Substitutions in a minibinder designed against ribosomal protein uS9

The starting design was a 73-residue minibinder modelled against eukaryotic small ribosomal subunit protein uS9, with two of its helices lying across a largely helical surface. All structures and effects reported here came from computer prediction of the interface, not from measurement.

Target sequence: MPSKGPLQSVQVFGRKKTATAVAHCKRGNGLIKVNGRPLEMIEPRTLQYKLLEPVLLLGKERFAGVDIRVRVKGGGHVAQIYAIRQSISKALVAYYQKYICEFMACLVHIVRPISKN

Starting binder sequence: MDKKIKKMINIIIYTFKEIIKIVKKTKSRKVRRQMKRELEKHLKKFIKILEEKAGPEFVREVRKLQRKLRKIP

Here is the predicted structure of the unmutated complex.
Amino acid sequence: MPSKGPLQSVQVFGRKKTATAVAHCKRGNGLIKVNGRPLEMIEPRTLQYKLLEPVLLLGKERFAGVDIRVRVKGGGHVAQIYAIRQSISKALVAYYQKYICEFMACLVHIVRPISKN
Amino acid sequence: MDKKIKKMINIIIYTFKEIIKIVKKTKSRKVRRQMKRELEKHLKKFIKILEEKAGPEFVREVRKLQRKLRKIP
């Protein structure tokens, strides 16, 4: 029952060679942007499918509840694509891990050991 | 056991299952191994909580998830 969990954000890093991508993930409606542009607008377009395919493989339902904003710098276009992919995957995992941590903290706080001391 | 607490436990289990699916589909071995280590820490905490506060069937289910995670290369 996650209906009352607070909104949380996470920040993670993806890297490939000299390219560094920083992703911010928060609760949202499935928005993914890179450097302020939609994911579909990443250049070069010949590499666009390499970025979109892994997102589609994970499934739209896993992204439907989050907004991910990525800033990437350094490296070449291929390295940046790999860094962005990595950052998106890490962001999603980190977000849901934080969500789990919040529920476990609530569980411990509400439900105390039956026999203690 | 409170039905609200059982629901919270099931939500946590479901979310662990979804994260394991994401880890399986992560292609970078370095990132996948990092994700495994982090998730293992959370699973161990959860098992500890369940051993104190819930019945053995929840513990068995979560240990099953732990075994699935450990099988990921």
């Amino acid at each position: 029952m996650p209906s009352k969990g607070p909104l949380q954000s996470v920040q993670v890093f993806g890297r490939k060679k000299t390219a560094t991508a920083v992703a911010h993930c928060k609760r949202g409606n499935g928005l993914i942007k890179v450097n302020g542009r939609p994911l579909e607008m990443i250049e070069p377009r010949t590499l666009q499918y390499k970025l979109l395919e892994p997102v589609l493989l994970l499934g739209k339902e896993r992204f439907a509840g989050v907004d991910i904003r990525v800033r990437v710098k350094g490296g070449g276009h291929v390295a940046q694509i790999y860094a962005i992919r990595q950052s998106i995957s890490k962001a999603l995992v980190a977000y849901y891990q934080k969500y789990i941590c919040e529920f476990m903290a609530c569980l411990v706080h509400i439900v105390r050991p039956i026999s203690k001391n | 056991m409170d039905k609200k607490i059982k629901k919270m436990i099931n939500i946590i289990i479901y979310t662990f299952k979804e994260i394991i699916k994401i880890v399986k589909k992560t292609k970078s071995r370095k990132v996948r191994r990092q994700m495994k280590r982090e998730l293992e820490k959370h699973l161990k905490k959860f098992i500890k909580i369940l051993e104190e506060k819930a019945g053995p069937e929840f513990v068995r289910e979560v240990r099953k998830l732990q075994r699935k995670l450990r099988k990921i290369p």

The binder's first helix ran from target Leu107 and Phe103, past Ile100 and Val93, to Leu58 and Arg62. Its second helix lay along target Lys90, Gln97 and Met104. Each trial altered the binder and was compared with the reference, the best design up to that point.

The first trial changed isoleucine 22 to valine and isoleucine 49 to leucine. Ile22 had rested against target Leu58, Arg62, Leu92 and Val93, and Ile49 against target Met104 and Val108. The pair was predicted to be deleterious. Val22 reached only target Ser89 and Val93, while Leu49 traded Met104 for Leu107. The shorter valine may have underfilled its hydrophobic site.

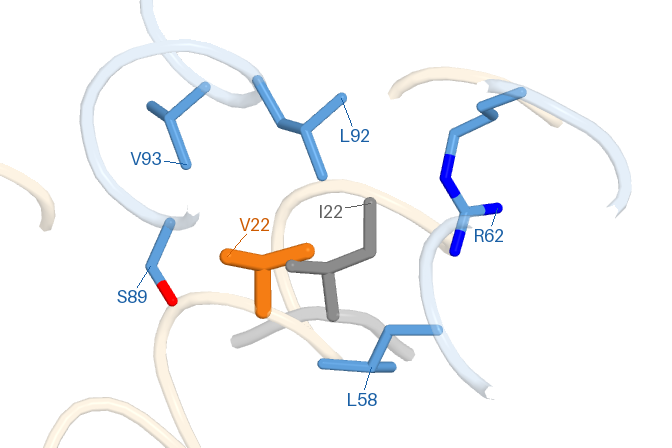
Isoleucine 22 to valine near target Leu58, Leu92 and Val93, with the old side chain gray, the new one orange and target residues blue. Here and below, any dashes link polar atoms that lie close in one sampled model; only those that persist from model to model count as bonds in the text.

Next came lysine 7 to tyrosine, lysine 25 to isoleucine and isoleucine 49 to tyrosine. Lys7 had no lasting contact, Lys25 hydrogen-bonded to the backbone of target Leu57, and Ile49 touched target Met104 and Val108. The predicted effect was strongly negative. No reliable binding arrangement emerged, leaving the lost hydrogen bond and crowding by Tyr49 as possibilities only.

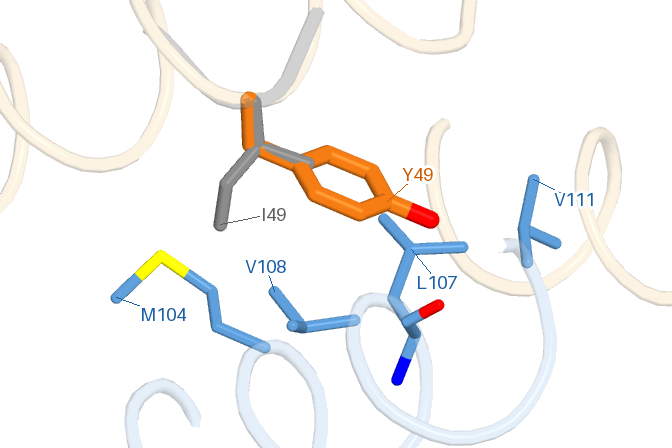
Isoleucine 49 to tyrosine, overlaid on the reference pose, near target Met104, Leu107 and Val108.

Trial 3 combined isoleucine 5 to glutamate, isoleucine 11 to valine and glutamate 18 to lysine. Ile5 had touched target Leu107, Ile11 grazed target Pro2 and Tyr99, and Glu18 formed a salt bridge with target Arg62. The set was predicted to be highly deleterious, and the binder could not be placed with confidence. Charge beside Leu107, or repulsion between Lys18 and Arg62, may have contributed.

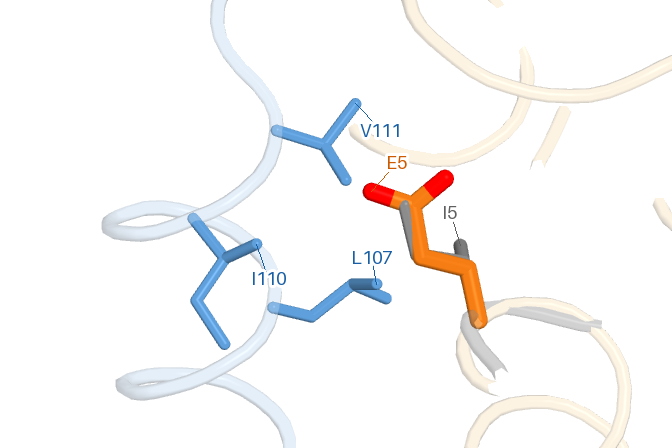
Isoleucine 5 to glutamate, overlaid on the reference pose, near target Leu107, Ile110 and Val111.

Isoleucine 5 to arginine was then paired with methionine 35 to phenylalanine. Ile5 had lain on target Leu107, and Met35 on target Ser89, Lys90 and Val93. The predicted effect was negative. Arg5 kept Leu107 and added target Ile110, while Phe35 lost Ser89. A rigid ring may have fitted less well than flexible methionine, though the substitutions were not separated.

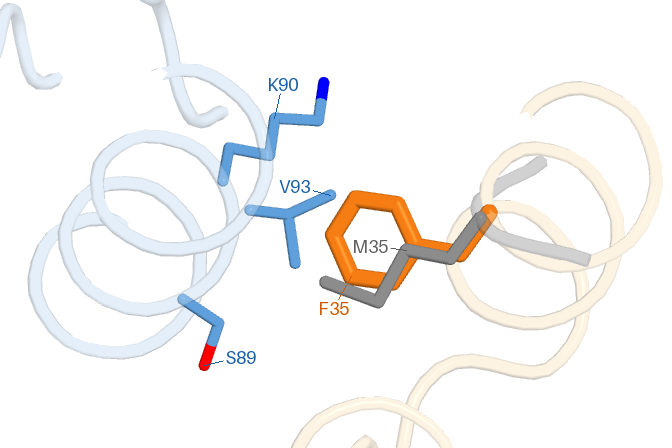
Methionine 35 to phenylalanine near target Ser89, Lys90 and Val93.

Trial 5 made two substitutions, lysine 21 to methionine and glutamate 52 to tyrosine. Lys21 had sat against the similarly charged target Arg62, and Glu52 had no regular partner. Together they were predicted to be neutral, and neither was kept. Met21 only brushed target Leu58, and Tyr52 met target Lys116. Removing the like charge and adding a peripheral contact apparently counted for little.

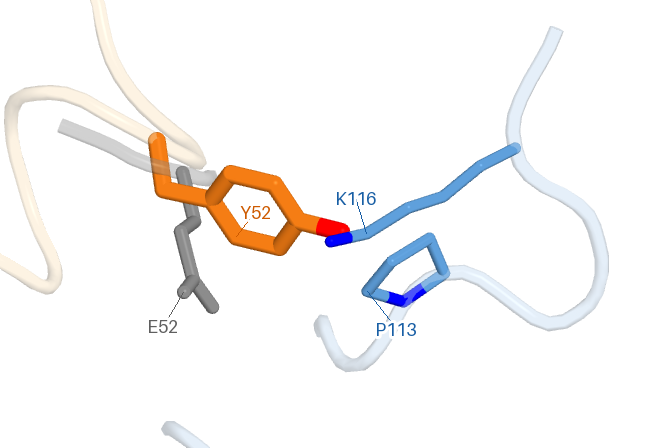
Glutamate 52 to tyrosine near target Pro113 and Lys116.

In trial 6, lysine 4 to isoleucine accompanied phenylalanine 16 to glutamine. Lys4 had made no consistent contact, whereas Phe16 lay against target Ile100. The predicted effect was large and negative, with no dependable pose. Replacing an aromatic ring with a polar amide beside Ile100 seemed the likelier cause.

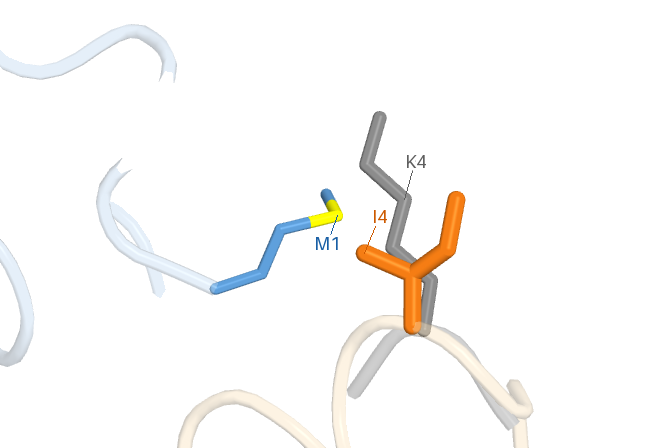
Lysine 4 to isoleucine, overlaid on the reference pose, near target Met1.

Trial 7 changed only glutamate 18 to alanine, at the residue that formed a salt bridge with target Arg62. This was predicted to be beneficial, and the variant became the reference. Ala18 settled against target Leu58, binder Thr15 gained a hydrogen bond to Arg62, and binder Ile22 reached target Ser89. The small side chain probably let the helix seat more snugly, outweighing the lost ion pair.

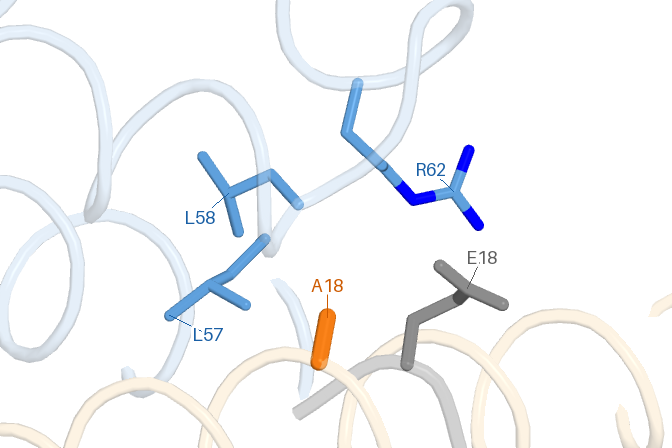
Glutamate 18 to alanine near target Leu57, Leu58 and Arg62.

Lysine 53 to leucine was also tested alone, at a residue that leaned on target Val111. It was predicted to be severely deleterious, and no trustworthy complex was obtained. That modest contact did not explain so large an effect, although lysine's reach or charge may have mattered.

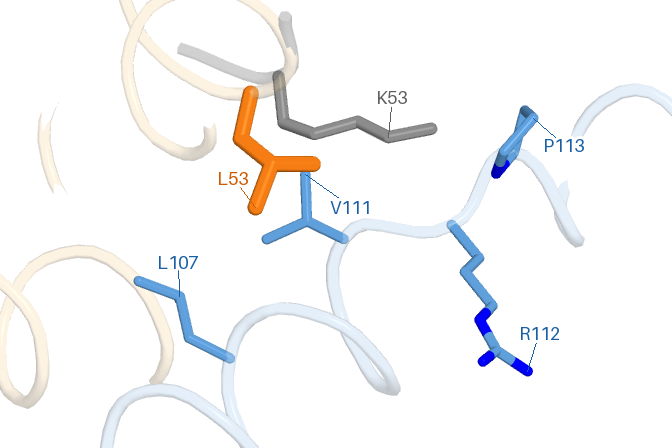
Lysine 53 to leucine, overlaid on the reference pose, near target Leu107, Val111 and Arg112.

Trial 9 introduced isoleucine 12 to methionine, isoleucine 22 to leucine and valine 31 to leucine. Ile12 had touched target Phe103 and Met104, and Val31 target Gln86 and Lys90. Ile22 was nestled among target Pro54, Leu57, Leu58, Ser89, Leu92 and Val93. The predicted effect was strongly negative. Met12 added target Ile100 and Leu31 kept its partners, but Leu22 lost Leu58, Ser89 and Leu92. This suggested that shape mattered at position 22, beyond hydrophobicity.

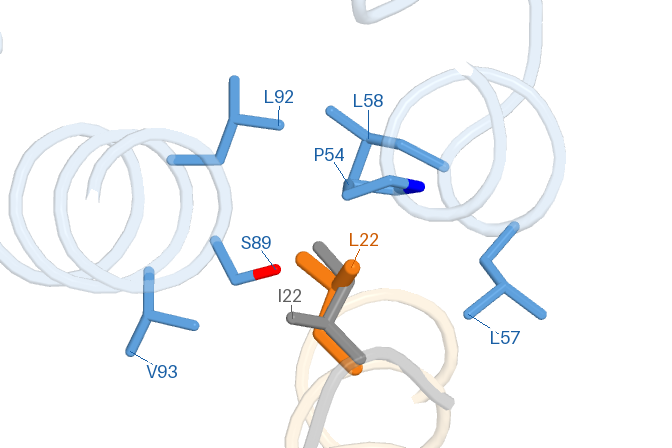
Isoleucine 22 to leucine near target Leu58, Ser89, Leu92 and Val93.

The next trial combined isoleucine 9 to valine, isoleucine 12 to histidine and phenylalanine 16 to tyrosine. The original residues had covered target Leu107, Phe103 with Met104, and Ile100, respectively. The combination was predicted to be highly deleterious, and its placement was uncertain. Polar groups were plausibly ill suited to this hydrophobic strip.

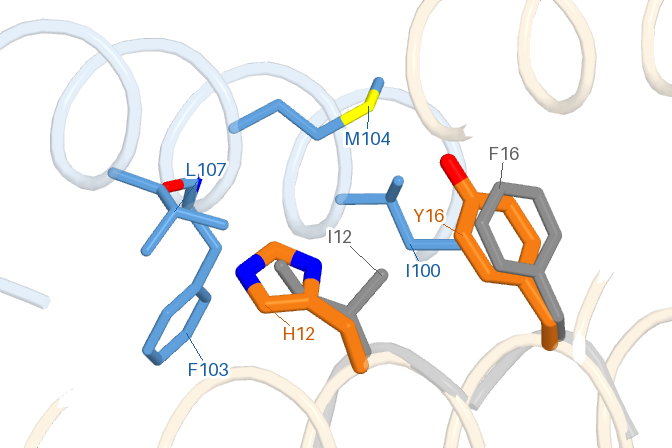
Isoleucine 12 to histidine and phenylalanine 16 to tyrosine, overlaid on the reference pose, near target Ile100, Phe103 and Met104.

Trial 11 paired lysine 27 to glutamate with lysine 45 to methionine. Lys27, in a binder loop, had lain against the positive target Arg85, and Lys45 skimmed target Met104. The predicted effect was positive, and both were carried forward. Glu27 formed a salt bridge with target Lys50 and touched target Tyr82, while Met45 had no persistent contact. Charge reversal beside a basic patch was the likelier explanation, though it was not tested alone.

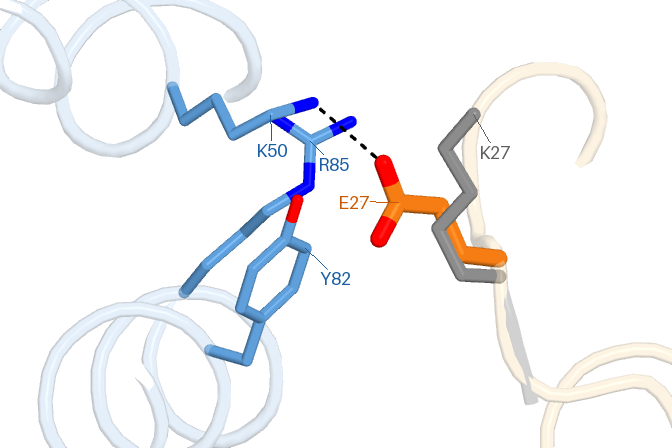
Lysine 27 to glutamate near target Lys50, Tyr82 and Arg85.

Isoleucine 11 to glutamate, lysine 21 to arginine and histidine 42 to glutamine followed. Ile11 had contacted target Tyr99 and Phe103, Lys21 target Leu57, and His42 target Gln97, Cys101 and Met104. The set was predicted to be beneficial and became the reference. Glu11 kept both aromatic neighbors, adding a salt bridge to target Arg62 and a hydrogen bond to Tyr99. Arg21 hydrogen-bonded to the Leu57 backbone, and Gln42 to the backbone and side chain of Gln97. These polar links may jointly have outweighed the loss of the bridge from binder Glu27 to target Lys50.

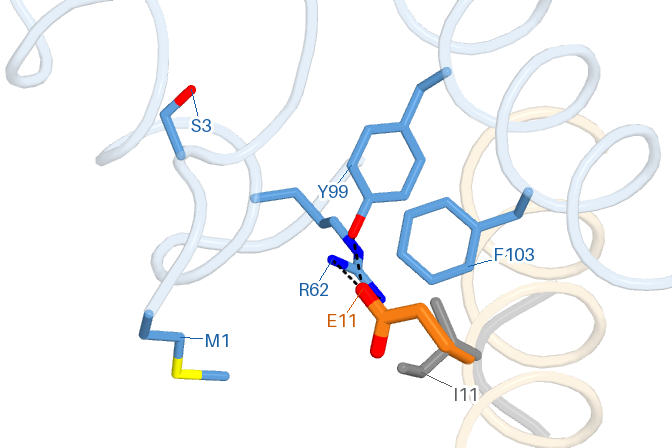
Isoleucine 11 to glutamate near target Arg62, Tyr99 and Phe103.

Trial 13 tested isoleucine 19 to histidine, where the original side chain rested on target Val93. The substitution was predicted to be deleterious. His19 reached target Tyr96 and Gln97 as well, but binder Thr15 lost Tyr96 and binder Ile22 lost target Leu92. The polar ring probably disturbed the packing around it.

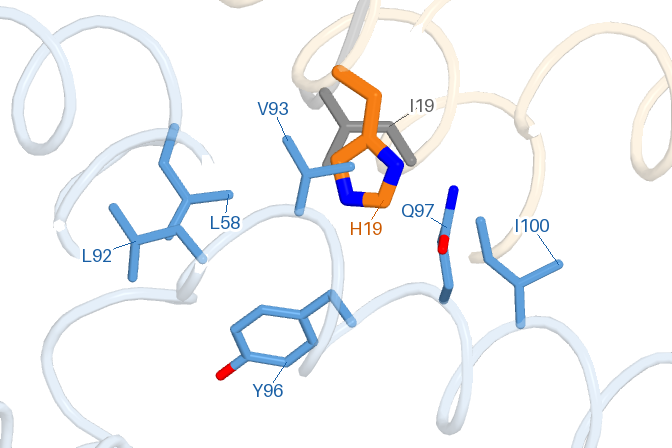
Isoleucine 19 to histidine near target Val93, Tyr96 and Gln97.

Glutamine 42 to serine was tried with phenylalanine 46 to serine. Gln42 had hydrogen-bonded to target Gln97, and Phe46 touched target Met104. The predicted effect was negligible, and the reference stood. Ser42 retained hydrogen bonding to Gln97 and Ser46 still met Met104, suggesting that bulk was dispensable here.

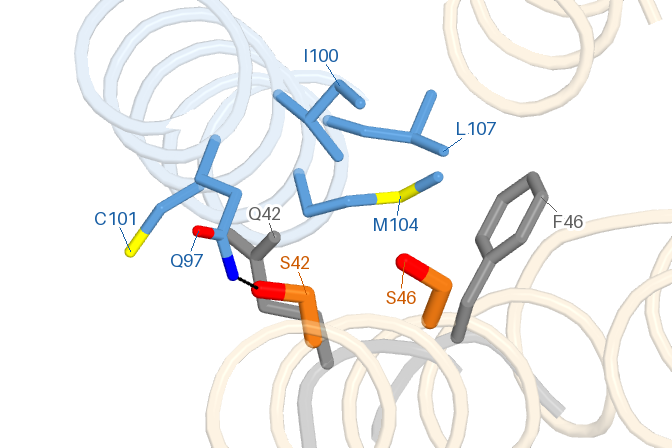
Glutamine 42 to serine and phenylalanine 46 to serine near target Gln97 and Met104.

Trial 15 joined isoleucine 22 to phenylalanine with valine 31 to serine. Ile22 had contacted target Leu58, Ser89, Leu92 and Val93, and Val31 target Lys90. A large negative effect was predicted. Phe22 added target Pro54 and Leu57, but Ser31 lost contact, as did binder Ala18 with Leu58 and binder Ile19 with Val93. Binder Arg21 also lost its hydrogen bond. The ring may have wedged the helix away.

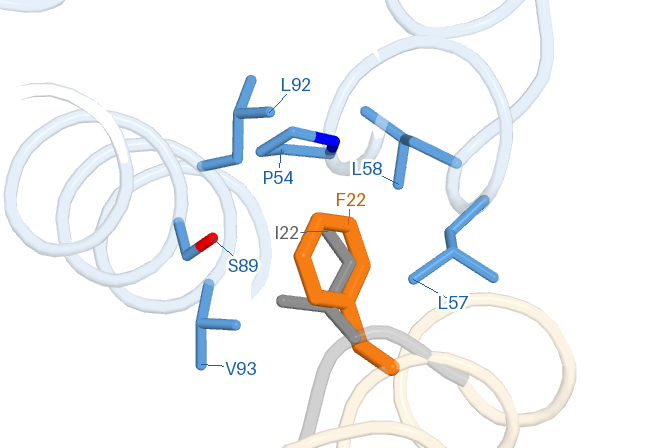
Isoleucine 22 to phenylalanine near target Pro54, Leu57, Leu58 and Val93.

Trial 16 comprised isoleucine 5 to tryptophan, methionine 8 to tryptophan and isoleucine 19 to arginine. Ile5 had only grazed the target, Met8 lay on target Phe103, Cys106, Leu107 and Ile110, and Ile19 on target Val93. The set was predicted to be strongly deleterious. Trp5 made no stable contact, Trp8 kept only Ile110, and Arg19 lay by target Tyr49 and Lys50, forming a salt bridge with target Glu53. The binder had apparently shifted, perhaps because its original site could not accommodate the bulk and charge.

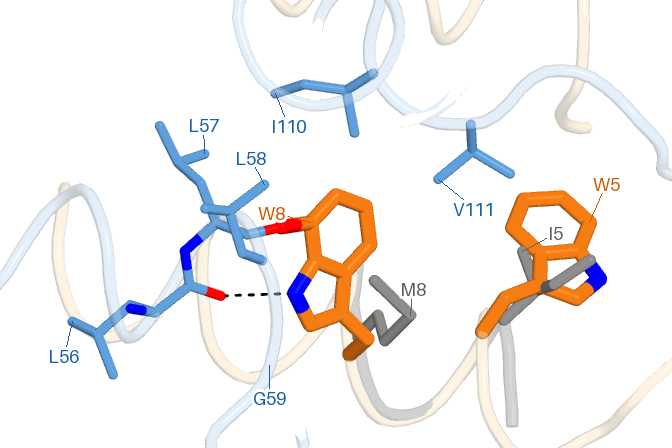
Methionine 8 to tryptophan and isoleucine 5 to tryptophan, with the old binder overlaid on the new pose, near target Leu57, Leu58 and Ile110.

In trial 17, isoleucine 19 to histidine was combined with leucine 39 to phenylalanine. These residues had touched target Val93 and Gln97, respectively. The predicted effect was negative. His19 again spread to target Tyr96 and Gln97, while binder Thr15 lost Tyr96. Phe39 added Val93 but evidently did not compensate for the histidine.

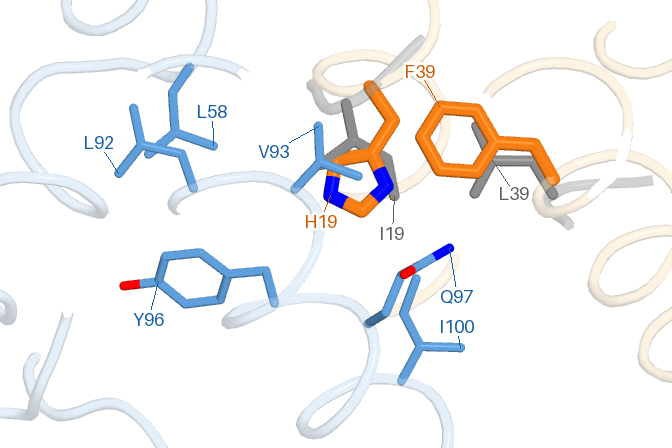
Isoleucine 19 to histidine and leucine 39 to phenylalanine near target Val93, Tyr96 and Gln97.

Trial 18 brought together isoleucine 5 to leucine, tyrosine 14 to aspartate and methionine 35 to glutamine. Ile5 had been marginal, Tyr14 lay on target Arg62, and Met35 on target Ser89, Lys90 and Val93. They were predicted to be neutral and were not retained. Leu5 stayed marginal, Asp14 hardly reached Arg62, and Gln35 kept only Val93. The lost contacts may have been minor, or offset as binder Ile19 gained target Gln97 and binder Ile22 gained target Leu57.

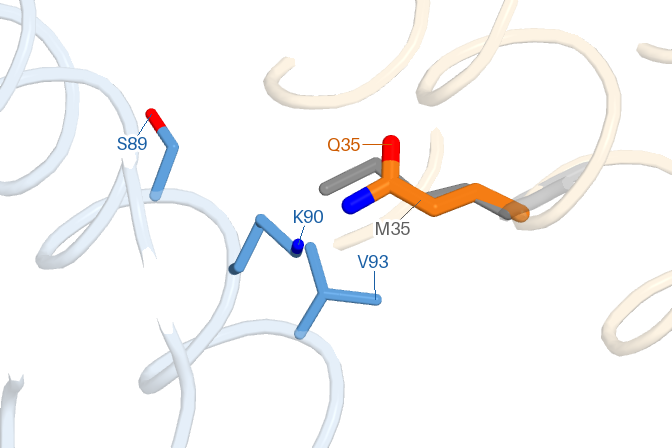
Methionine 35 to glutamine near target Ser89, Lys90 and Val93.

The best design overall was that of trial 12, carrying Glu11, Ala18, Arg21, Glu27, Gln42 and Met45. It was predicted to be far better than the start, with a confidently modelled interface in which binder Glu27 paired with target Arg85 and binder Met45 touched target Met104.

Final binder sequence: MDKKIKKMINEIIYTFKAIIRIVKKTESRKVRRQMKRELEKQLKMFIKILEEKAGPEFVREVRKLQRKLRKIP

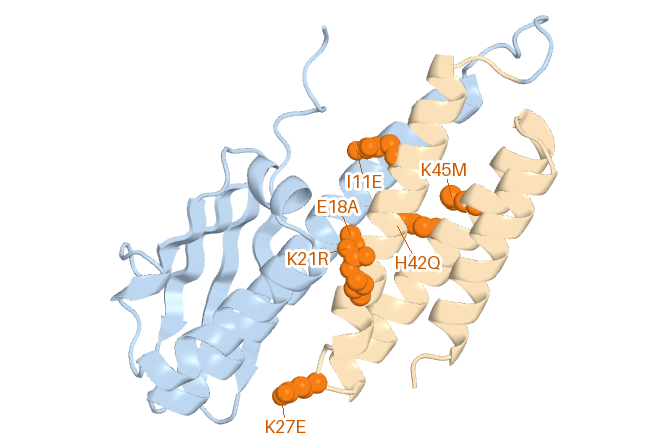
The final complex, with the target pale blue, the binder pale orange and side chains differing from the start as orange spheres.

Overall, the predictions favored a hydrophobic first helix. Binder Met8, Ile9, Ile12 and Phe16 covered the target strip of Ile100, Phe103, Met104 and Leu107, while binder Ile19 and Ile22 fitted around target Val93, with Ile22 extending to Leu58 and Leu92. Single substitutions supported small alanine at binder position 18, isoleucine over histidine at 19, and lysine over leucine at 53. Evidence from combined substitutions favored polar partners around this core: glutamates at binder positions 11 and 27 for target Arg62 and Arg85, arginine at 21 for the target Leu57 backbone, and a hydrogen-bonding residue at 42 for target Gln97. Binder positions 14 and 46 appeared tolerant. The predictions argued against more polar residues at binder positions 12, 16 and 19, added bulk at 8, and any reshaping of Ile22, although most of these were tested only in combination.